# Antibody mutations against Salmonella LcrH/SycD

The target is the type III secretion low calcium response chaperone LcrH/SycD of Salmonella enterica.

Target: MKKDPTLQQAHDTMRFFRRGGSLRMLLDDDVTQPLNTLYRYAMQLMEVKEFAGAARLFQLLTIYDAWSFDYWFRLGECCQAQKHWGEAIYAYGRAAQIKIDAPQAPWAAAECYLACG

Starting Fv, each chain numbered sequentially: VH: QVHLEESGGGLVKPGGSLRLSCVASGFTFSDSYMSWIRQAPGKGLEWLSYIVDDVVIASNADSMKGRFTISRDNARSSLYLQVHSLRVEDTAVYYCARLELLLKDGTLLFEHWGQGTLVTVSS VL: QSALTQPPSASGTPGQRVTISCSGSSSNIGGNPVHWYQQLPGTAPKLLIYSNNNRPSGVPDRFSGSRSGTSASLAISGLRSEDEADYYCAALVRKSLKIVFGTGTKVTVL

Structure prediction before any mutation:
Amino acid sequence: MKKDPTLQQAHDTMRFFRRGGSLRMLLDDDVTQPLNTLYRYAMQLMEVKEFAGAARLFQLLTIYDAWSFDYWFRLGECCQAQKHWGEAIYAYGRAAQIKIDAPQAPWAAAECYLACG
Amino acid sequence: QVHLEESGGGLVKPGGSLRLSCVASGFTFSDSYMSWIRQAPGKGLEWLSYIVDDVVIASNADSMKGRFTISRDNARSSLYLQVHSLRVEDTAVYYCARLELLLKDGTLLFEHWGQGTLVTVSS
Amino acid sequence: QSALTQPPSASGTPGQRVTISCSGSSSNIGGNPVHWYQQLPGTAPKLLIYSNNNRPSGVPDRFSGSRSGTSASLAISGLRSEDEADYYCAALVRKSLKIVFGTGTKVTVL
């Protein structure tokens, strides 16, 4: 557990929420420093299959940085998991525009298109 | 129909505290982005903070100054603003508002507003 | 926090066109959609124009909006006495996720 900052941050975040904490206690002021915390919390929501909540947070993250492949791709995954095919295709399309040579987002969009018929 | 009703305002001395409440109806409260805005008498609108689920996304730090805390209770469809260490300059009408996110436009807007509750801070 | 700058007042006679400016900087208006709120005397604000130039249902087409560079503009054509109100521009600043309001403009119908 020691010496890995990513593991330490994940452990601290999980401990905080298990004690009944909330992210509002971490994000009460300027959002600039806490954006990594917001991203990690949204990823944790995905891990526990809270896709609607995660999507709402990734939507805000795409507003902050509209050129983040990760934010758009994660939003797409959350929408896809909820079977919101149109929203998923839109988000994956935005991600594909950012990394035009990478197949992950176009492939995921095609899966959504085929699933909705 | 969407309805937001603020309460908890009144006359308070400097250094006092109040808890403002906003009860919501006519929409799925737990899915919504909620905000507090205030307006001093004869002055303009001042955004204070907004919250999504349990997460306070952003606050007007100059106005909040660590003296105001936004929170929500989804079971009661209620939004709260706890105000501490009140000063005369905090005298204002406090509005509760529902935000709408426009993803394609990359923005938020105040879709519905309550009627406001007046806080008067006076010695 | 910086406010968006609006003229404190504007006036016209019935039937005239009135415009209200909303001036910001590259860091607050630049690239961010601008919204407009109307506040009638003694009431809460209501959404009038969103994302620069869109009207919500129920808003008359004599209200229009535009944005250019670090400025936005609201126009009221065919001015009526019921348009006498305070008007506020607003924006979400993407780099901070903070919301900023304009200083407000009181429109008077002469």

All structures and binding effects described here are computed rather than measured.

## Heavy K104L and L109Y, light G31S

Relative to the starting design, these mutations are predicted to disfavor complex formation, so it remains the parent. Heavy L104 rests on target Y90 as lysine does, and the other two positions make no lasting contact. Light L92 loses target I63, but the contacts do not identify the mutation responsible.

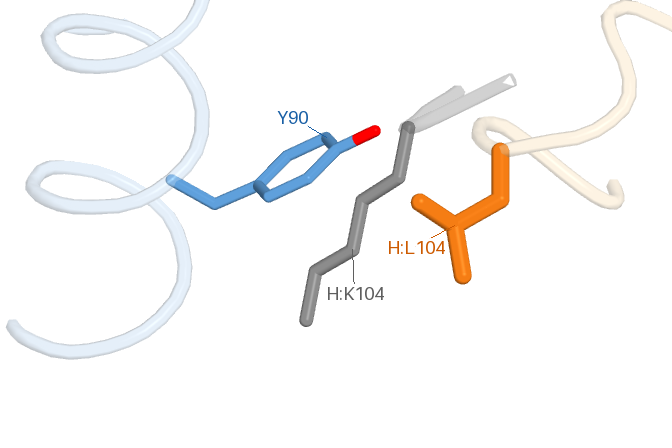
Heavy K104L beside target Y90, with the old side chain gray, the new one orange and target residues blue. The close-ups each come from a single predicted structure, whose polar contacts are dashed; the discussion ignores those that don't recur across predictions.

## Heavy V56D, I57W and L103H

For this mutant, predicted binding is far lower, and it is dropped. No reliable pose emerges. In the parent, heavy I57 meets target L60, and heavy L103 lies against target Q59, W72, L75 and Y90. Bulkier tryptophan or more polar histidine may fit these largely nonpolar sites poorly.

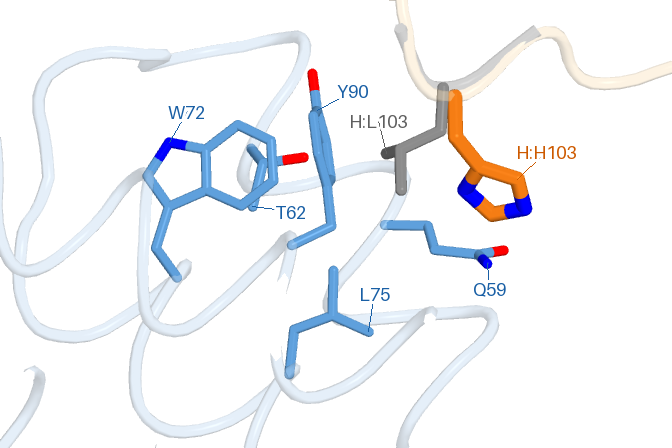
Heavy L103H overlaid on the parent pose, near target W72, L75 and Y90.

## Heavy Y50I, V52D and D53E

These mutations are very harmful to modelled binding and are discarded. The model cannot place the mutant with confidence. In the parent, heavy V52 leans on target R56 and heavy D53 forms a salt bridge with it. Adjacent carboxylates may be costly to bury, even beside arginine.

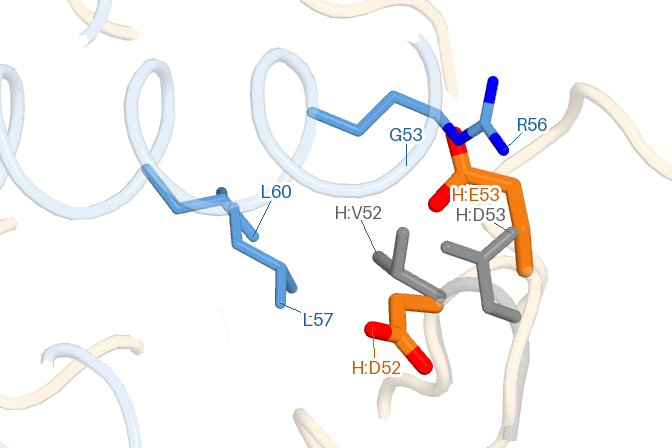
Heavy V52D and D53E overlaid on the parent pose, near target R56 and L57.

## Heavy Y50R and S59Y, light L92S

With these mutations, the binder is expected to grip the target far worse, and the parent stays. The pose is again uncertain. In the parent, heavy Y50 and S59 only graze target L60 and D29, respectively, while light L92 contacts target I63. Charge near leucine and a lost hydrophobic contact are possible causes.

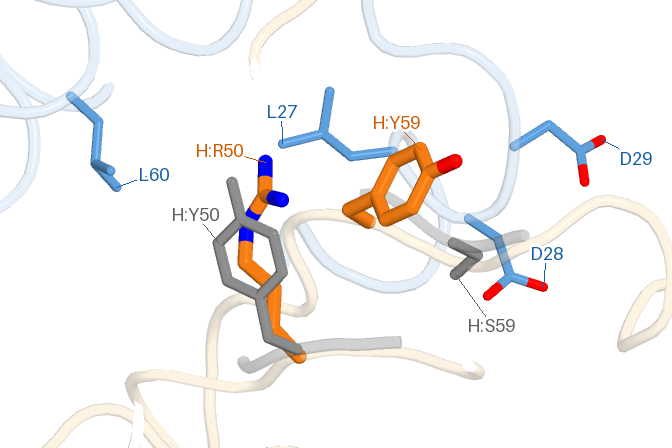
Heavy Y50R and S59Y overlaid on the parent pose, near target D29 and L60.

## Heavy K104V, light S96T and K98R

This combination is predicted to favor complex formation and becomes the parent. Heavy V104 keeps the contact with target Y90, and light residue 96 shifts its faint contact from target Y64 to L27. Light R98 newly lies against target R24, despite their like charges. These contacts do not clearly explain the gain.

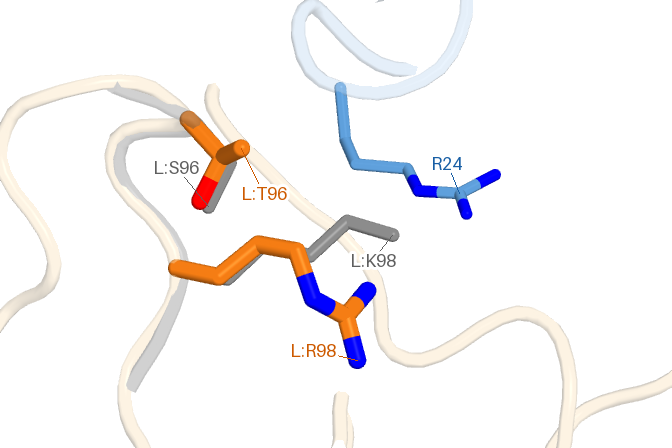
Light K98R and S96T near target R24, with the parent overlaid on the new pose.

## Heavy L101Y

For heavy L101Y, predicted binding is higher, and the mutation is carried forward. Tyrosine retains target Q59 and I63 but gives up L60. Heavy L103 exchanges target Q59 and L75 for E87, light L97 gains target I63, and light R94 hydrogen-bonds to the I63 backbone. The larger ring may help by reseating neighboring loops.

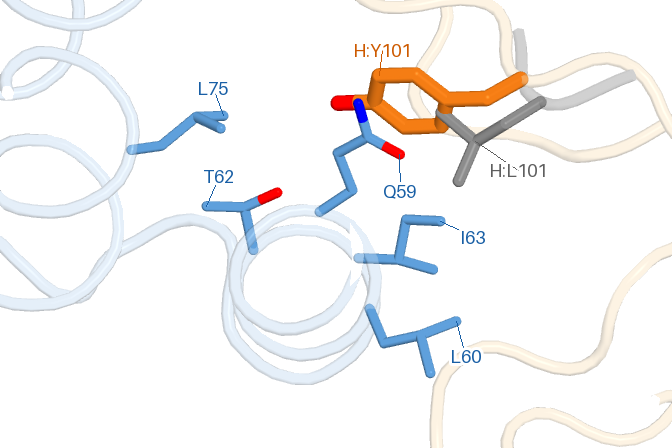
Heavy L101Y among target Q59, L60, T62 and I63.

## Light K95R

Light K95R is essentially inconsequential for modelled binding and is not kept. Arginine preserves the charge but only brushes target Y64, where lysine sits more closely. Heavy V55 also loses target Y41, at little apparent cost.

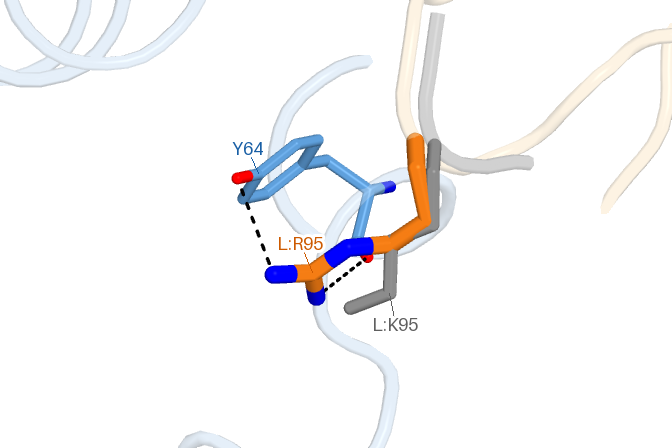
Light K95R beside target Y64.

## Heavy D53A, V104Q and G106F

This mutant is expected to grip the target far worse and is dropped. Heavy A53 trades the salt bridge with target R56 for contact with G53 and L57, and heavy Q104 scarcely reaches target Y90. Heavy F106 meets target A66, W72 and R94, but the pose shifts and light R94 loses its hydrogen bond. The ring may be too bulky.

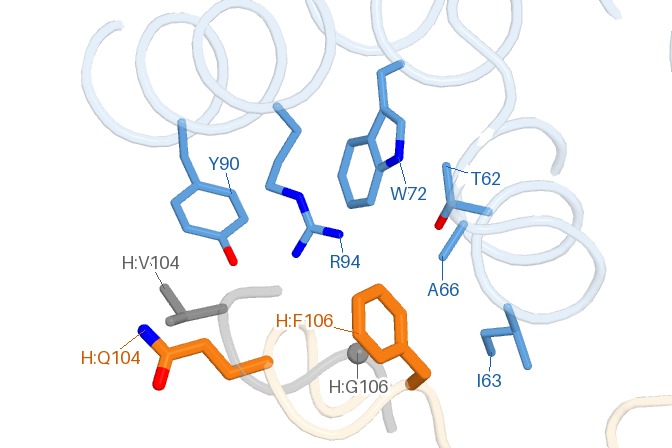
Heavy G106F and V104Q near target A66, W72, Y90 and R94.

## Heavy G106T

Heavy G106T seems to leave predicted complex formation about unchanged, so the parent stays. Glycine only skims target I63, whereas threonine reaches T62 and W72. Heavy Y101 gains a hydrogen bond to target T62, and heavy L108 meets target I63. Added contacts thus need not improve a design.

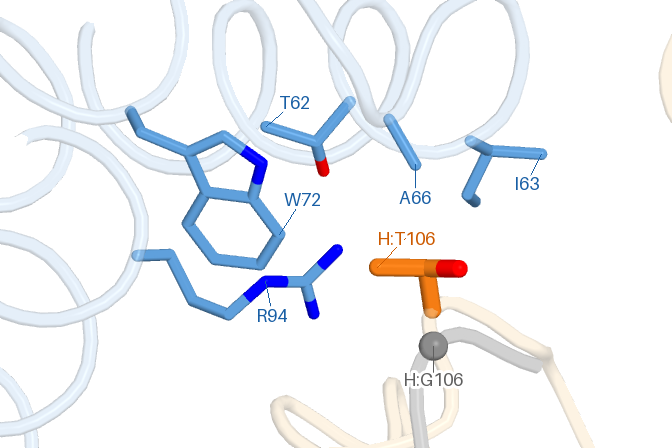
Heavy G106T near target T62, I63 and W72.

## Heavy E111D

For heavy E111D, computed binding is steady, and the parent is retained. Neither acid makes a lasting target contact, which probably explains why shortening the side chain matters little.

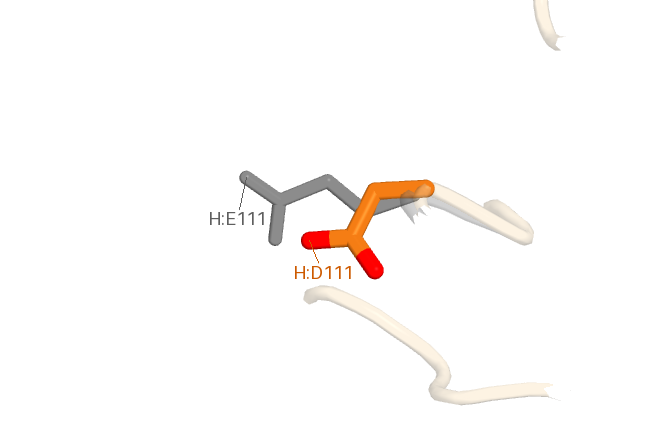
Heavy E111D, with no target residue close enough to draw.

## Heavy Y33G and A58Y, light R98Y

These mutations are very harmful to predicted binding and are discarded. No dependable pose is found. Glycine removes a ring that covers target R56 and L60 and hydrogen-bonds to Q59 and the R56 backbone. That loss may contribute, as may the new tyrosines at positions with little or no contact in the parent.

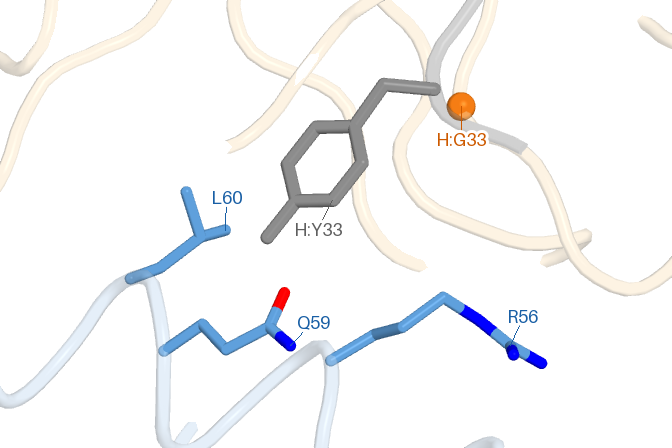
Heavy Y33G overlaid on the parent pose, near target R56, Q59 and L60.

## Light L97F

With light L97F, the modelled grip is worse, so leucine stays. Phenylalanine keeps target L27 and Y64 and adds L23 and L60, but loses I63. The pose shifts, light R94 loses its hydrogen bond, and light R98 approaches the like charge of target R24. The ring appears too large for leucine's place.

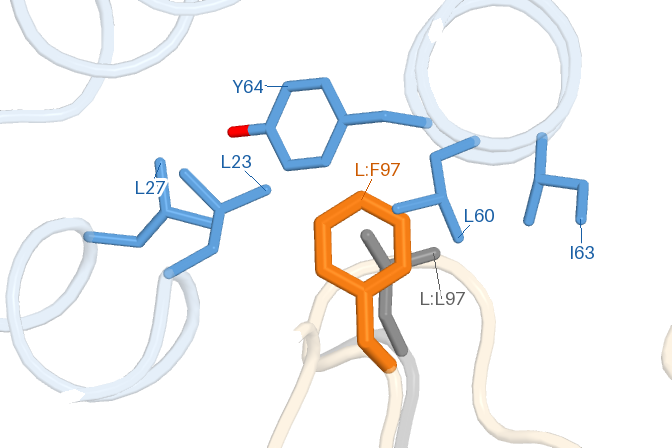
Light L97F among target L23, L27, L60, I63 and Y64, with the parent overlaid on the new pose.

## Heavy D53V and G106T, light K95N

This combination is predicted to favor complex formation and becomes the parent. Heavy V53 exchanges the salt bridge with target R56 for packing against G53 and L57. Heavy T106 contacts target T62, I63 and W72 and hydrogen-bonds to target R94, while light N95 keeps target Y64. Heavy D31, D54 and I57 gain target A52, Y41 and L23, respectively, though light R94 loses target I63.

G106T alone changes little, so the gain presumably needs at least one other mutation. Valine may fill its site better than the earlier alanine, but neither is tested alone.

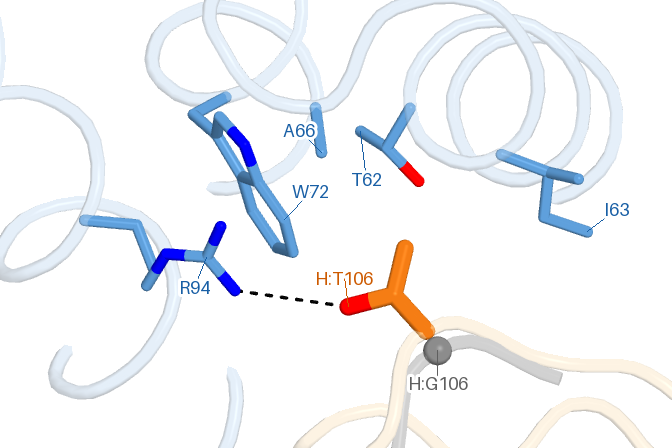
Heavy G106T near target T62, I63, W72 and R94.

## Heavy Y33I, V55P and V104L

For this mutant, predicted binding is lower, and it is dropped. Heavy I33 contacts only target R56, without tyrosine's hydrogen bonds. Heavy V55 nestles among target F17, L23, L38, Y41 and L57, whereas proline meets only R18, and heavy D54 also loses target Y41. Heavy L104 preserves valine's contacts with target Y90. Leaving the hydrophobic pocket is a plausible cause.

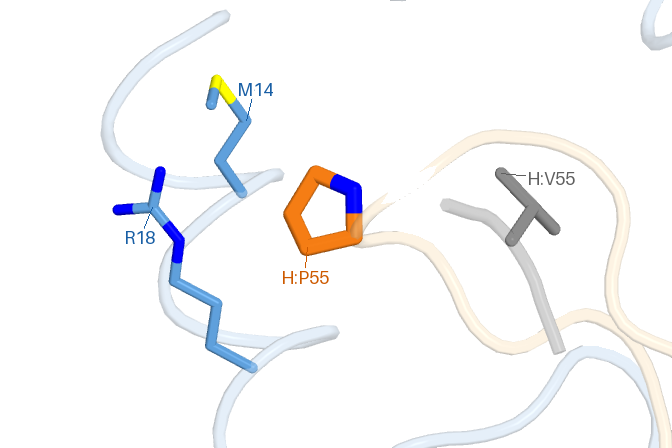
Heavy V55P near target M14 and R18, with the parent overlaid on the new pose.

## Heavy Y33D and Y101F, light N95R

These mutations have little net effect on modelled binding and are not kept. Heavy D33 replaces tyrosine's contacts with a salt bridge to target R56. Heavy F101 keeps target Q59 and I63 but cannot hydrogen-bond to T62, while light R95 adds a hydrogen bond to target Y64. Gains may offset losses, and tyrosine appears replaceable at heavy 33.

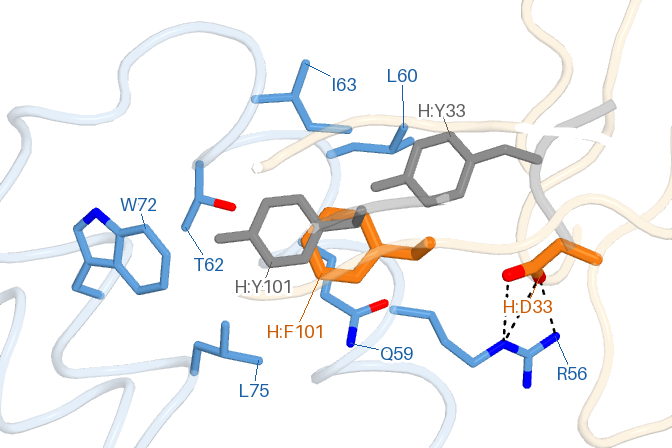
Heavy Y101F and Y33D near target R56, Q59, T62 and I63.

## Final design

The best design carries heavy D53V, L101Y, K104V and G106T with light K95N, S96T and K98R. Its predicted binding is far better than the starting design's, and its pose is confident. Light R98 now forms a salt bridge with target D28.

Final sequence: VH: QVHLEESGGGLVKPGGSLRLSCVASGFTFSDSYMSWIRQAPGKGLEWLSYIVVDVVIASNADSMKGRFTISRDNARSSLYLQVHSLRVEDTAVYYCARLEYLLVDTTLLFEHWGQGTLVTVSS VL: QSALTQPPSASGTPGQRVTISCSGSSSNIGGNPVHWYQQLPGTAPKLLIYSNNNRPSGVPDRFSGSRSGTSASLAISGLRSEDEADYYCAALVRNTLRIVFGTGTKVTVL

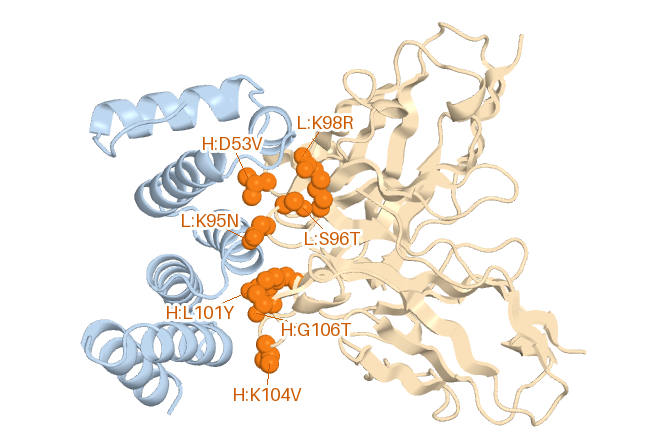
The final complex, with the target pale blue, the binder pale orange and mutated side chains as orange spheres.

## What the target wants

The predictions favor compact hydrophobic side chains in CDR-H2: valine at heavy 53 against target G53 and L57, and at heavy 55 among target F17, L23, L38, Y41 and L57. Near target R56, heavy 33 seems to need a polar group, from tyrosine or possibly aspartate.

In CDR-H3, they favor an aromatic ring at heavy 101 against target Q59 and I63. Leucine at heavy 103 and valine at 104 cover target Y90, and threonine fits at 106 beside target W72. Leucines at light 92 and 97 complete the packing around target I63, while light 95 tolerates several polar side chains beside target Y64.

The clearest change to avoid is phenylalanine at light 97. On weaker evidence from combined mutations, the predictions also disfavor glycine or isoleucine at heavy 33, paired acids at heavy 52 and 53, proline at heavy 55, histidine at heavy 103 and a bulky ring at heavy 106.